The target was the transcription regulator TrmB N-terminal domain-containing protein from Caldalkalibacillus.

Target sequence: MPCTQPESFLSSTEIRFYLQALLDQPLTETELSKQVQHPLFKVRSTVRELARLGYVQQEEHVSLTEKGLTYLRGAQETQDT

Starting nanobody, numbered sequentially along its chain: QVQLQESGGGLVQAGGSLRLSCAASGNTSGIYNMGWYRQAPGKEREFVAGIRLERTTYADSVKGRFTISRDNAKNTVYLQMNSLKPEDTAVYYCAAIDRLELRLYWGQGTQVTVSS

The predicted pose of the binder on its target:
């Protein structure tokens, strides 16, 4: 069964990768860049898109929203089945 | 489900101290990290401090003045707030992510008011 993701330049794999990095604690964009090992310009672009999708709150620290956690739950349930 | 209950808020003069508590109850087996956020009137909620195992993280505006700690036996986190400033005035919320259920829990908030 194909899962239709919202219109975005991010793949579902990329979305999950970033959201999982934020599960342990909110991170600044600089900290997140180190965590995911992506250059800061890519991290800033990705975070802006994740915020547009409603998955994160973008401020000094990037933090997950309930919608972002719901996205992760959906992806995890698909894999576990 | 997890319930979070904050306490310890109040009115304090600038330069004073307060200690906030957040007690977690219910099925806390998946609660790995807990933290504090605050929201001043007319502003977005902002991250203040978080604790995961032994690792602590702070917003730049509170570093050196606030200390987060945890009592695992009581499932309680604390926020010691020293050298309080009027700009620290806000409703302070406790938050936790259940990593097993992938759910975000919030407390109801406690008011902190710092007068000059």
């Amino acid at each position: 069964m194909p899962c239709t993701q919202p219109e975005s330049f991010l793949s579902s794999t990329e979305i999950r990768f970033y959201l999982q990095a934020l599960l342990d604690q909110p991170l600044t964009e600089t900290e997140l860049s180190k965590q995911v090992q992506h250059p800061l310009f890519k991290v800033r672009s990705t975070v802006r898109e994740l915020a547009r999708l409603g998955y994160v709150q973008q401020e000094e620290h990037v933090s997950l929203t309930e919608k972002g956690l719901t996205y992760l739950r959906g992806a995890q349930e698909t894999q576990d089945t | 489900q997890v319930q979070l209950q904050e306490s310890g808020g109040g009115l304090v003069q600038a330069g004073g101290s307060l200690r906030l508590s957040c007690a977690a109850s219910g099925n806390t087996s998946g609660i790995y990290n807990m933290g504090w956020y605050r929201q001043a009137p007319g502003k977005e909620r902002e991250f203040v401090a978080g604790i995961r195992l032994e690792r602590t993280t702070y917003a730049d505006s509170v570093k050196g003045r606030f200390t987060i700690s945890r009592d695992n036996a009581k499932n309680t986190v604390y926020l010691q707030m020293n050298s309080l400033k009027p700009e620290d005035t806000a409703v302070y919320y406790c938050a936790a992510i259940d990593r097993l259920e992938l759910r975000l829990y919030w407390g109801q908030g406690t008011q902190v008011t710092v007068s000059s």

All structures and changes in binding described here came from computation, not from experiment.

The first candidate changed the nanobody's tyrosine 32 to asparagine, in CDR1, and predicted binding was essentially unchanged. Neither side chain kept a stable contact with the target, which probably explains why losing the ring mattered so little. The starting design remained the parent sequence.

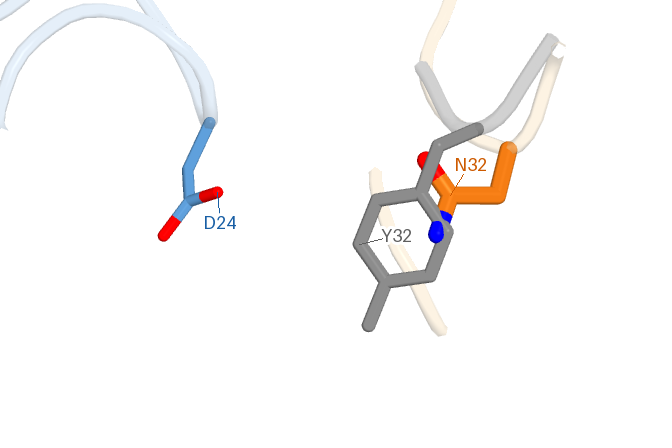
Tyrosine 32 to asparagine near target Asp24, with the old side chain in gray, the new one in orange and the target in blue. Dashes in these pictures mark polar contacts in a single prediction; some don't hold up in repeat predictions, and the text doesn't count them.

Two CDR3 mutations, isoleucine 97 to valine and leucine 104 to proline, together reduced predicted binding sharply. Ile97 had rested against target Leu69, while Leu104 had grazed target Leu64, Thr65, Glu66 and Leu69. The candidate could not be placed reliably on the target and was dropped. Valine is shorter and proline constrains the backbone, so either might have disturbed the loop's fit.

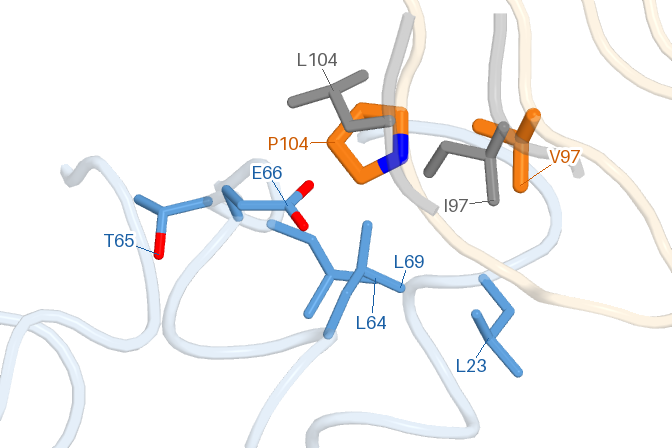
Isoleucine 97 to valine and leucine 104 to proline, overlaid on the parent's pose beside target Leu23, Leu64, Thr65, Glu66 and Leu69.

Changing glutamate 101 to arginine and leucine 104 to valine, again in CDR3, also greatly reduced predicted binding and was not kept. Glu101 had lightly touched target Arg73, so the charge reversal may have introduced repulsion, while valine shortened the reach of position 104. With no dependable model of the complex, neither explanation could be checked.

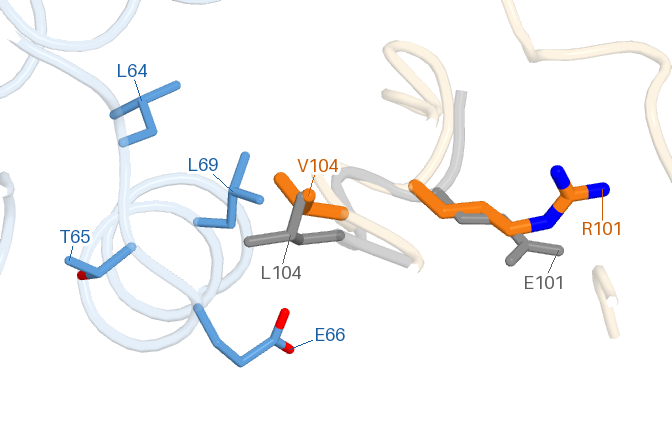
Glutamate 101 to arginine and leucine 104 to valine, overlaid on the parent's pose with target Leu64, Thr65, Glu66 and Leu69.

Alanine 59 to leucine, in CDR2, improved predicted binding. Alanine had only just reached target Glu60 and His61, whereas leucine packed against Glu60. Even a charged residue has a hydrocarbon stem, and the longer side chain probably made use of that surface. This candidate became the parent sequence.

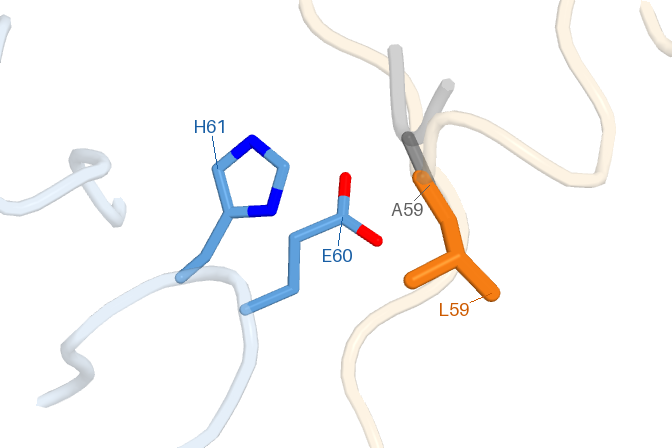
Alanine 59 to leucine beside target Glu60 and His61.

With arginine 52 to isoleucine in CDR2 and leucine 104 to phenylalanine in CDR3, predicted binding was reduced. Ile52 still lay against target Asp24 but could not form arginine's salt bridge. Phe104 turned glancing contacts with target Leu64, Glu66 and Leu69 into firmer packing, and the nanobody's Trp106 gained a hydrogen bond to target Glu66. Removing a polar partner from Asp24 may have outweighed these additions, or the ring itself may have fitted poorly. Neither mutation was kept.

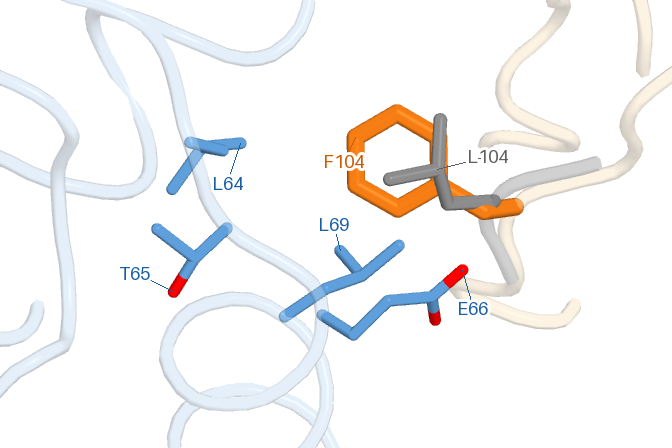
Leucine 104 to phenylalanine beside target Leu64, Thr65, Glu66 and Leu69.

The next candidate combined asparagine 33 to tyrosine in CDR1 with arginine 52 to histidine in CDR2, and predicted binding improved. Asn33 had touched target Asp24 and hydrogen-bonded to its backbone, whereas the tyrosine ring spread across Asp24, Gln25 and Pro26 of that loop. His52 stayed against Asp24, replacing the salt bridge with a hydrogen bond, while the nanobody's Ile97 lost its contact with target Leu69. Broader coverage of the loop plausibly helped, though the two effects could not be separated. Both mutations entered the parent sequence.

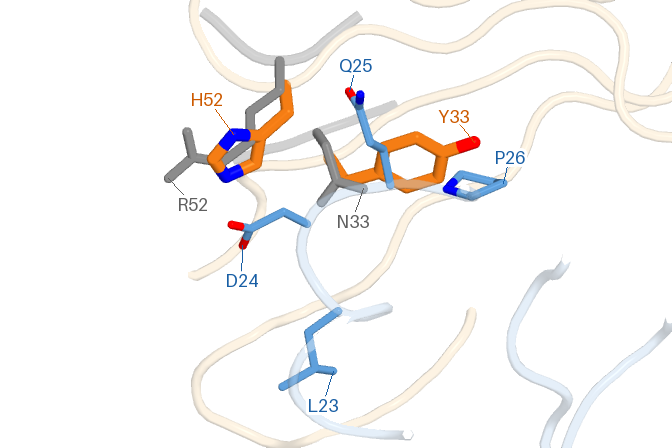
Asparagine 33 to tyrosine and arginine 52 to histidine beside target Leu23, Asp24, Gln25 and Pro26.

Leucine 59 to threonine in CDR2, paired with leucine 104 to phenylalanine in CDR3, reduced predicted binding by a wide margin. The smaller, polar threonine gave up the packing against target Glu60, while Phe104 reached target Thr65 and Leu69 as well as Glu66. The whole nanobody shifted: its Tyr32 met target Asp24, and its His52 and Arg55 met target Pro26, but Tyr33 lost its hold on that loop. The new contacts apparently did not make up for the old ones, and the parent sequence stood.

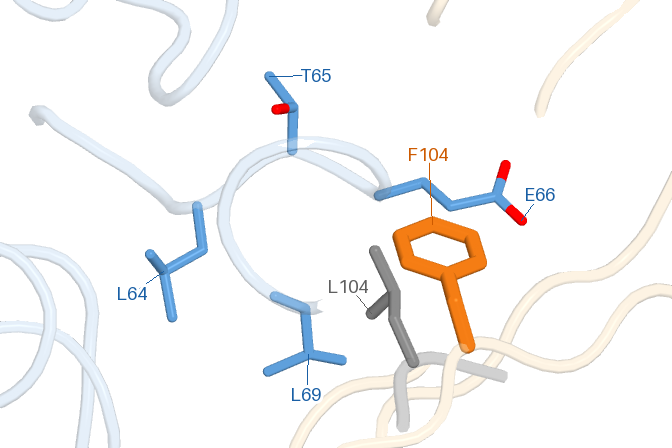
Leucine 104 to phenylalanine with target Leu64, Thr65, Glu66 and Leu69.

Arginine 55 to asparagine, in CDR2, left predicted binding about the same. Arginine had skimmed target Asp24 and Gln25, and asparagine skimmed only Gln25, suggesting that this position contributed little. The mutation was not carried forward.

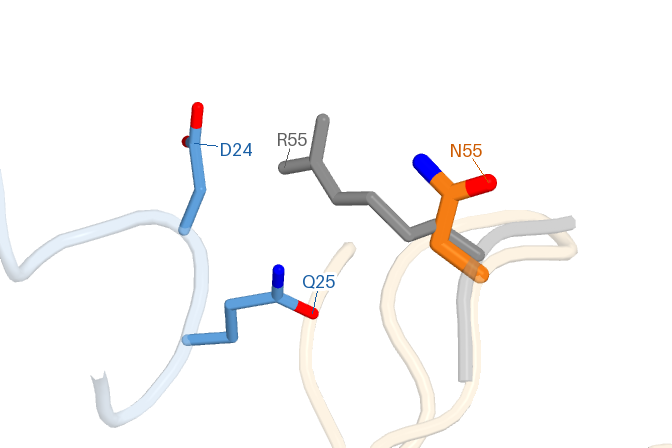
Arginine 55 to asparagine near target Asp24 and Gln25.

When tyrosine 33 to phenylalanine in CDR1 was combined with arginine 55 to serine in CDR2, predicted binding improved. Phe33 covered target Asp24, Gln25 and Pro26 as tyrosine had, so that packing did not need the hydroxyl, and Ser55 only brushed Gln25. Elsewhere, the nanobody's framework Tyr37 gained a hydrogen bond to target Ser63, while His52 lost its hydrogen bond to Asp24. These contacts did not clearly explain the gain or assign it to either mutation. This candidate became the parent sequence.

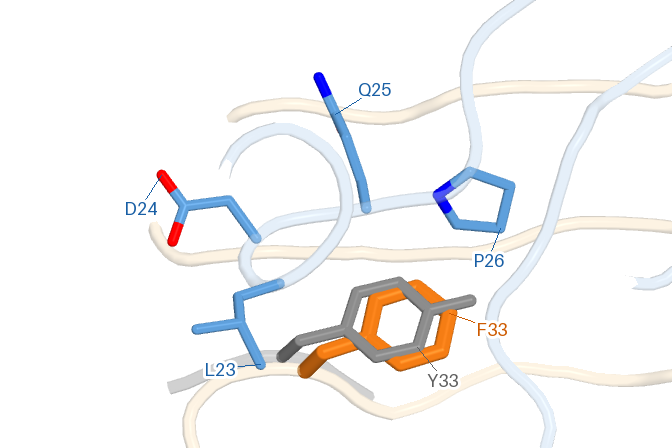
Tyrosine 33 to phenylalanine beside target Leu23, Asp24, Gln25 and Pro26.

Histidine 52 to arginine in CDR2, together with glutamate 101 to arginine in CDR3, reduced predicted binding. Arg52 lay against target Asp24 without recovering the earlier salt bridge, and position 101 stayed at the fringe of target Arg73. The nanobody's Tyr32 gained contact with Asp24, but its Leu102 and Leu104 came away from target Leu69 and Thr65, respectively. Looser CDR3 packing may have been the cost, and the pair was discarded.

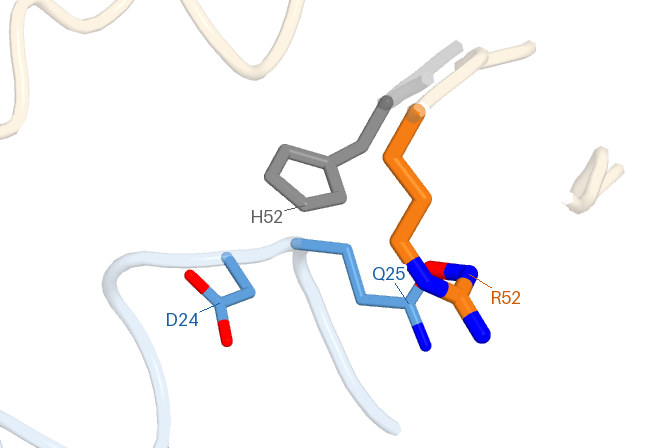
Histidine 52 to arginine beside target Asp24 and Gln25.

Pairing histidine 52 to arginine with glutamate 101 to tyrosine instead brought a large reduction in predicted binding. Arg52 again packed against target Asp24, Tyr101 hardly reached target Arg73, and the nanobody's Leu102 again lost target Leu69. So modest a change in contacts did not account for the size of the drop. The parent sequence was retained.

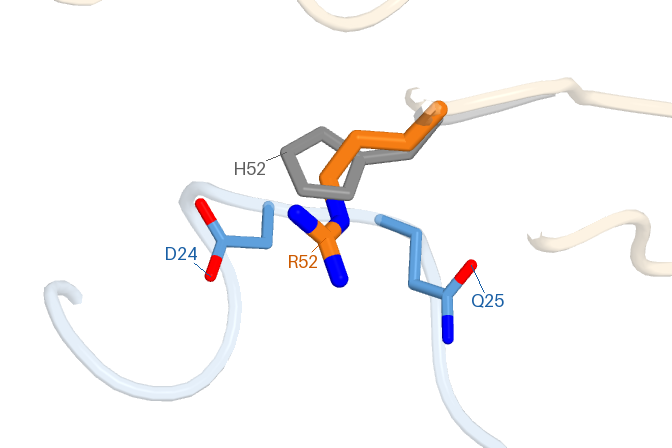
Histidine 52 to arginine with target Asp24 and Gln25.

After the single CDR3 mutation arginine 99 to tryptophan, predicted binding was greatly reduced. Arginine had both packed against target Leu23 and formed a salt bridge with Asp24, whereas tryptophan made no lasting contact. The nanobody also lost the Tyr37 hydrogen bond to target Ser63 and the Leu104 contact with target Thr65. A flexible stem with a positive tip seemed to suit this site, where a hydrophobic residue adjoins an acidic one, far better than a rigid, neutral ring. Arg99 stayed.

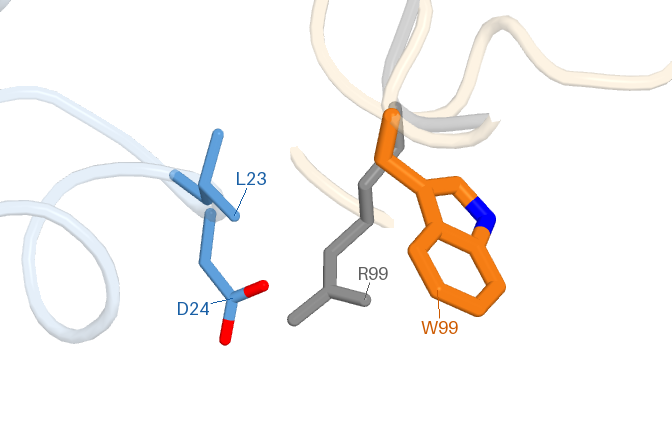
Arginine 99 to tryptophan beside target Leu23 and Asp24.

A candidate carrying tyrosine 58 to proline in CDR2 and leucine 102 to phenylalanine in CDR3 showed much reduced predicted binding. Tyr58 had made only slight contact with target Glu60 and His61, but Leu102 had nestled among target Leu23, Leu69, Leu72 and Arg73, with its backbone hydrogen-bonded to Arg73. No trustworthy arrangement of the complex emerged, and the candidate was set aside. The ring may have crowded this helical patch, or proline may have distorted CDR2.

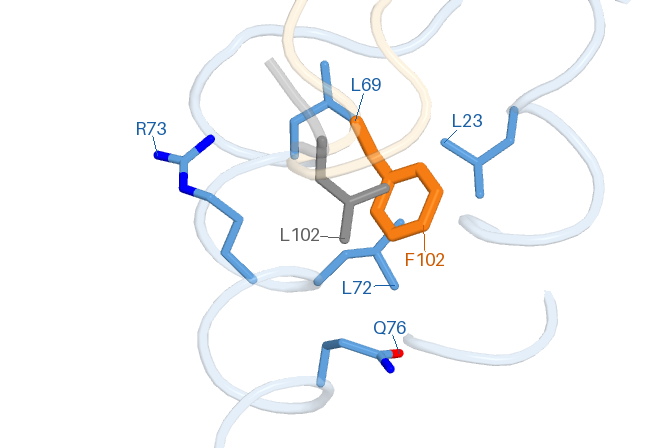
Leucine 102 to phenylalanine, overlaid on the parent's pose among target Leu23, Leu69, Leu72, Arg73 and Gln76.

Histidine 52 to arginine in CDR2, this time with arginine 103 to tryptophan in CDR3, reduced predicted binding steeply. Position 52 kept its contact with target Asp24, and Trp103 still packed against target Arg73 while removing a close pairing of positive charges. However, the nanobody's Leu104 lost its packing against target Glu66. Any relief of repulsion was apparently outweighed, and neither mutation was adopted.

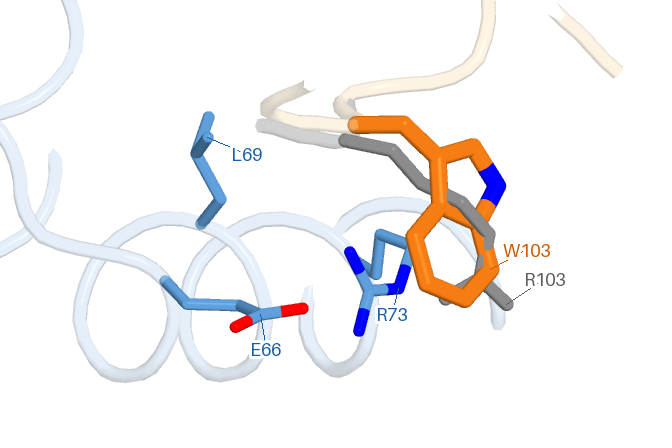
Arginine 103 to tryptophan near target Glu66, Leu69 and Arg73.

With threonine 57 to phenylalanine in CDR2 and arginine 103 to glutamate in CDR3, predicted binding fell far below that of the parent sequence, which was kept. Glu103 formed a salt bridge with target Arg73, but Phe57 merely packed against target Gln25, where threonine had hydrogen-bonded to it and touched His61. The nanobody also lost the Tyr37 hydrogen bond to target Ser63 and some CDR3 packing against target Leu69 and Thr65. The favorable charge pair probably could not offset such widespread losses.

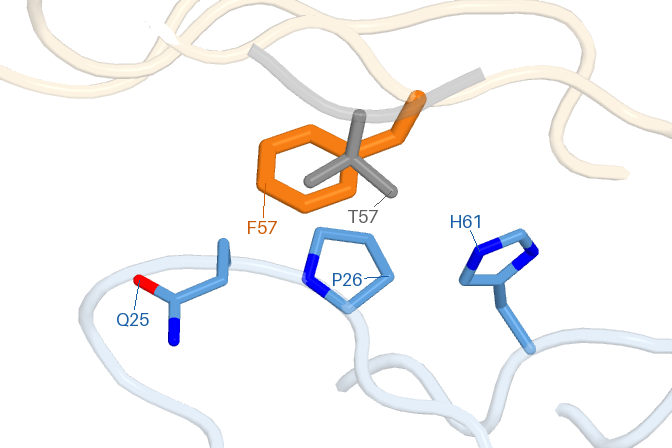
Threonine 57 to phenylalanine beside target Gln25, Pro26 and His61.

Phenylalanine 33 to asparagine in CDR1 and histidine 52 to arginine in CDR2, both returns to starting residues, strongly reduced predicted binding. Asn33 hydrogen-bonded to the backbone of target Leu23 and Asp24 but no longer covered Gln25 and Pro26, and Arg52 met Asp24 without a salt bridge. The nanobody's Ile97 gained contact with target Leu64, while Tyr37 lost its bond to target Ser63 and Leu104 left target Thr65. The result was consistent with a benefit from a ring over this loop, although position 33 was never changed alone. The reversions were not kept.

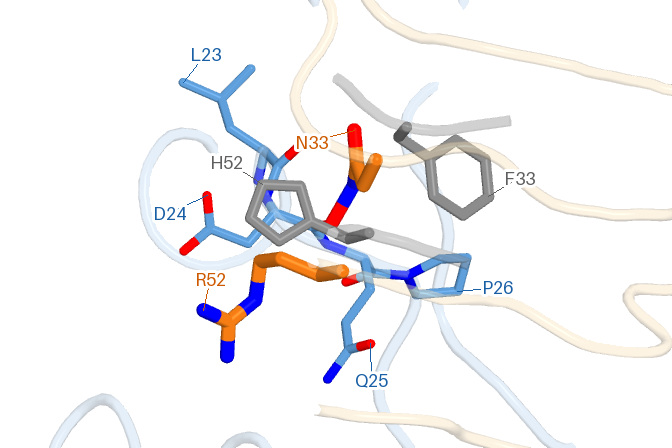
Phenylalanine 33 to asparagine and histidine 52 to arginine beside target Leu23, Asp24, Gln25 and Pro26.

The best design overall carried asparagine 33 to phenylalanine, arginine 52 to histidine, arginine 55 to serine and alanine 59 to leucine. Its predicted binding was greatly improved over the start, and its interface was modelled with confidence.

Final sequence: QVQLQESGGGLVQAGGSLRLSCAASGNTSGIYFMGWYRQAPGKEREFVAGIHLESTTYLDSVKGRFTISRDNAKNTVYLQMNSLKPEDTAVYYCAAIDRLELRLYWGQGTQVTVSS

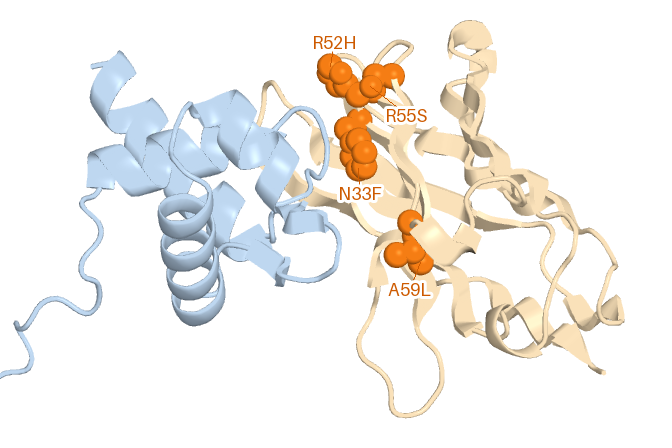
The whole final complex, with the target in pale blue, the nanobody in pale orange and the side chains that differ from the start as orange spheres.

The predictions favored a binder that surrounded the target's loop from Asp24 to Pro26, using an aromatic ring at position 33, histidine at 52, a small hydrogen-bonding threonine at 57 and arginine at 99 to pair with Asp24. They also favored leucine at 59 against target Glu60, and the best design retained leucine at 102 in the hydrophobic helical patch and at 104 beside target Thr65 and Glu66. Framework residues Tyr37, Arg45, Phe47 and Asp60 of the nanobody's surrounding scaffold also met the target but were never varied, while changes at 32 and 55 alone made little difference.

The clearest change to avoid was replacing the binder's Arg99 with a bulky neutral ring. Predicted binding also fell in candidates with proline at 58 or 104, valine at 104, aromatic rings at 57, 102, 103 or 104, a replacement for Glu101, or arginine restored at 52, though each of these came with a second mutation. A new contact or a better charge match was generally not enough when established packing was lost elsewhere.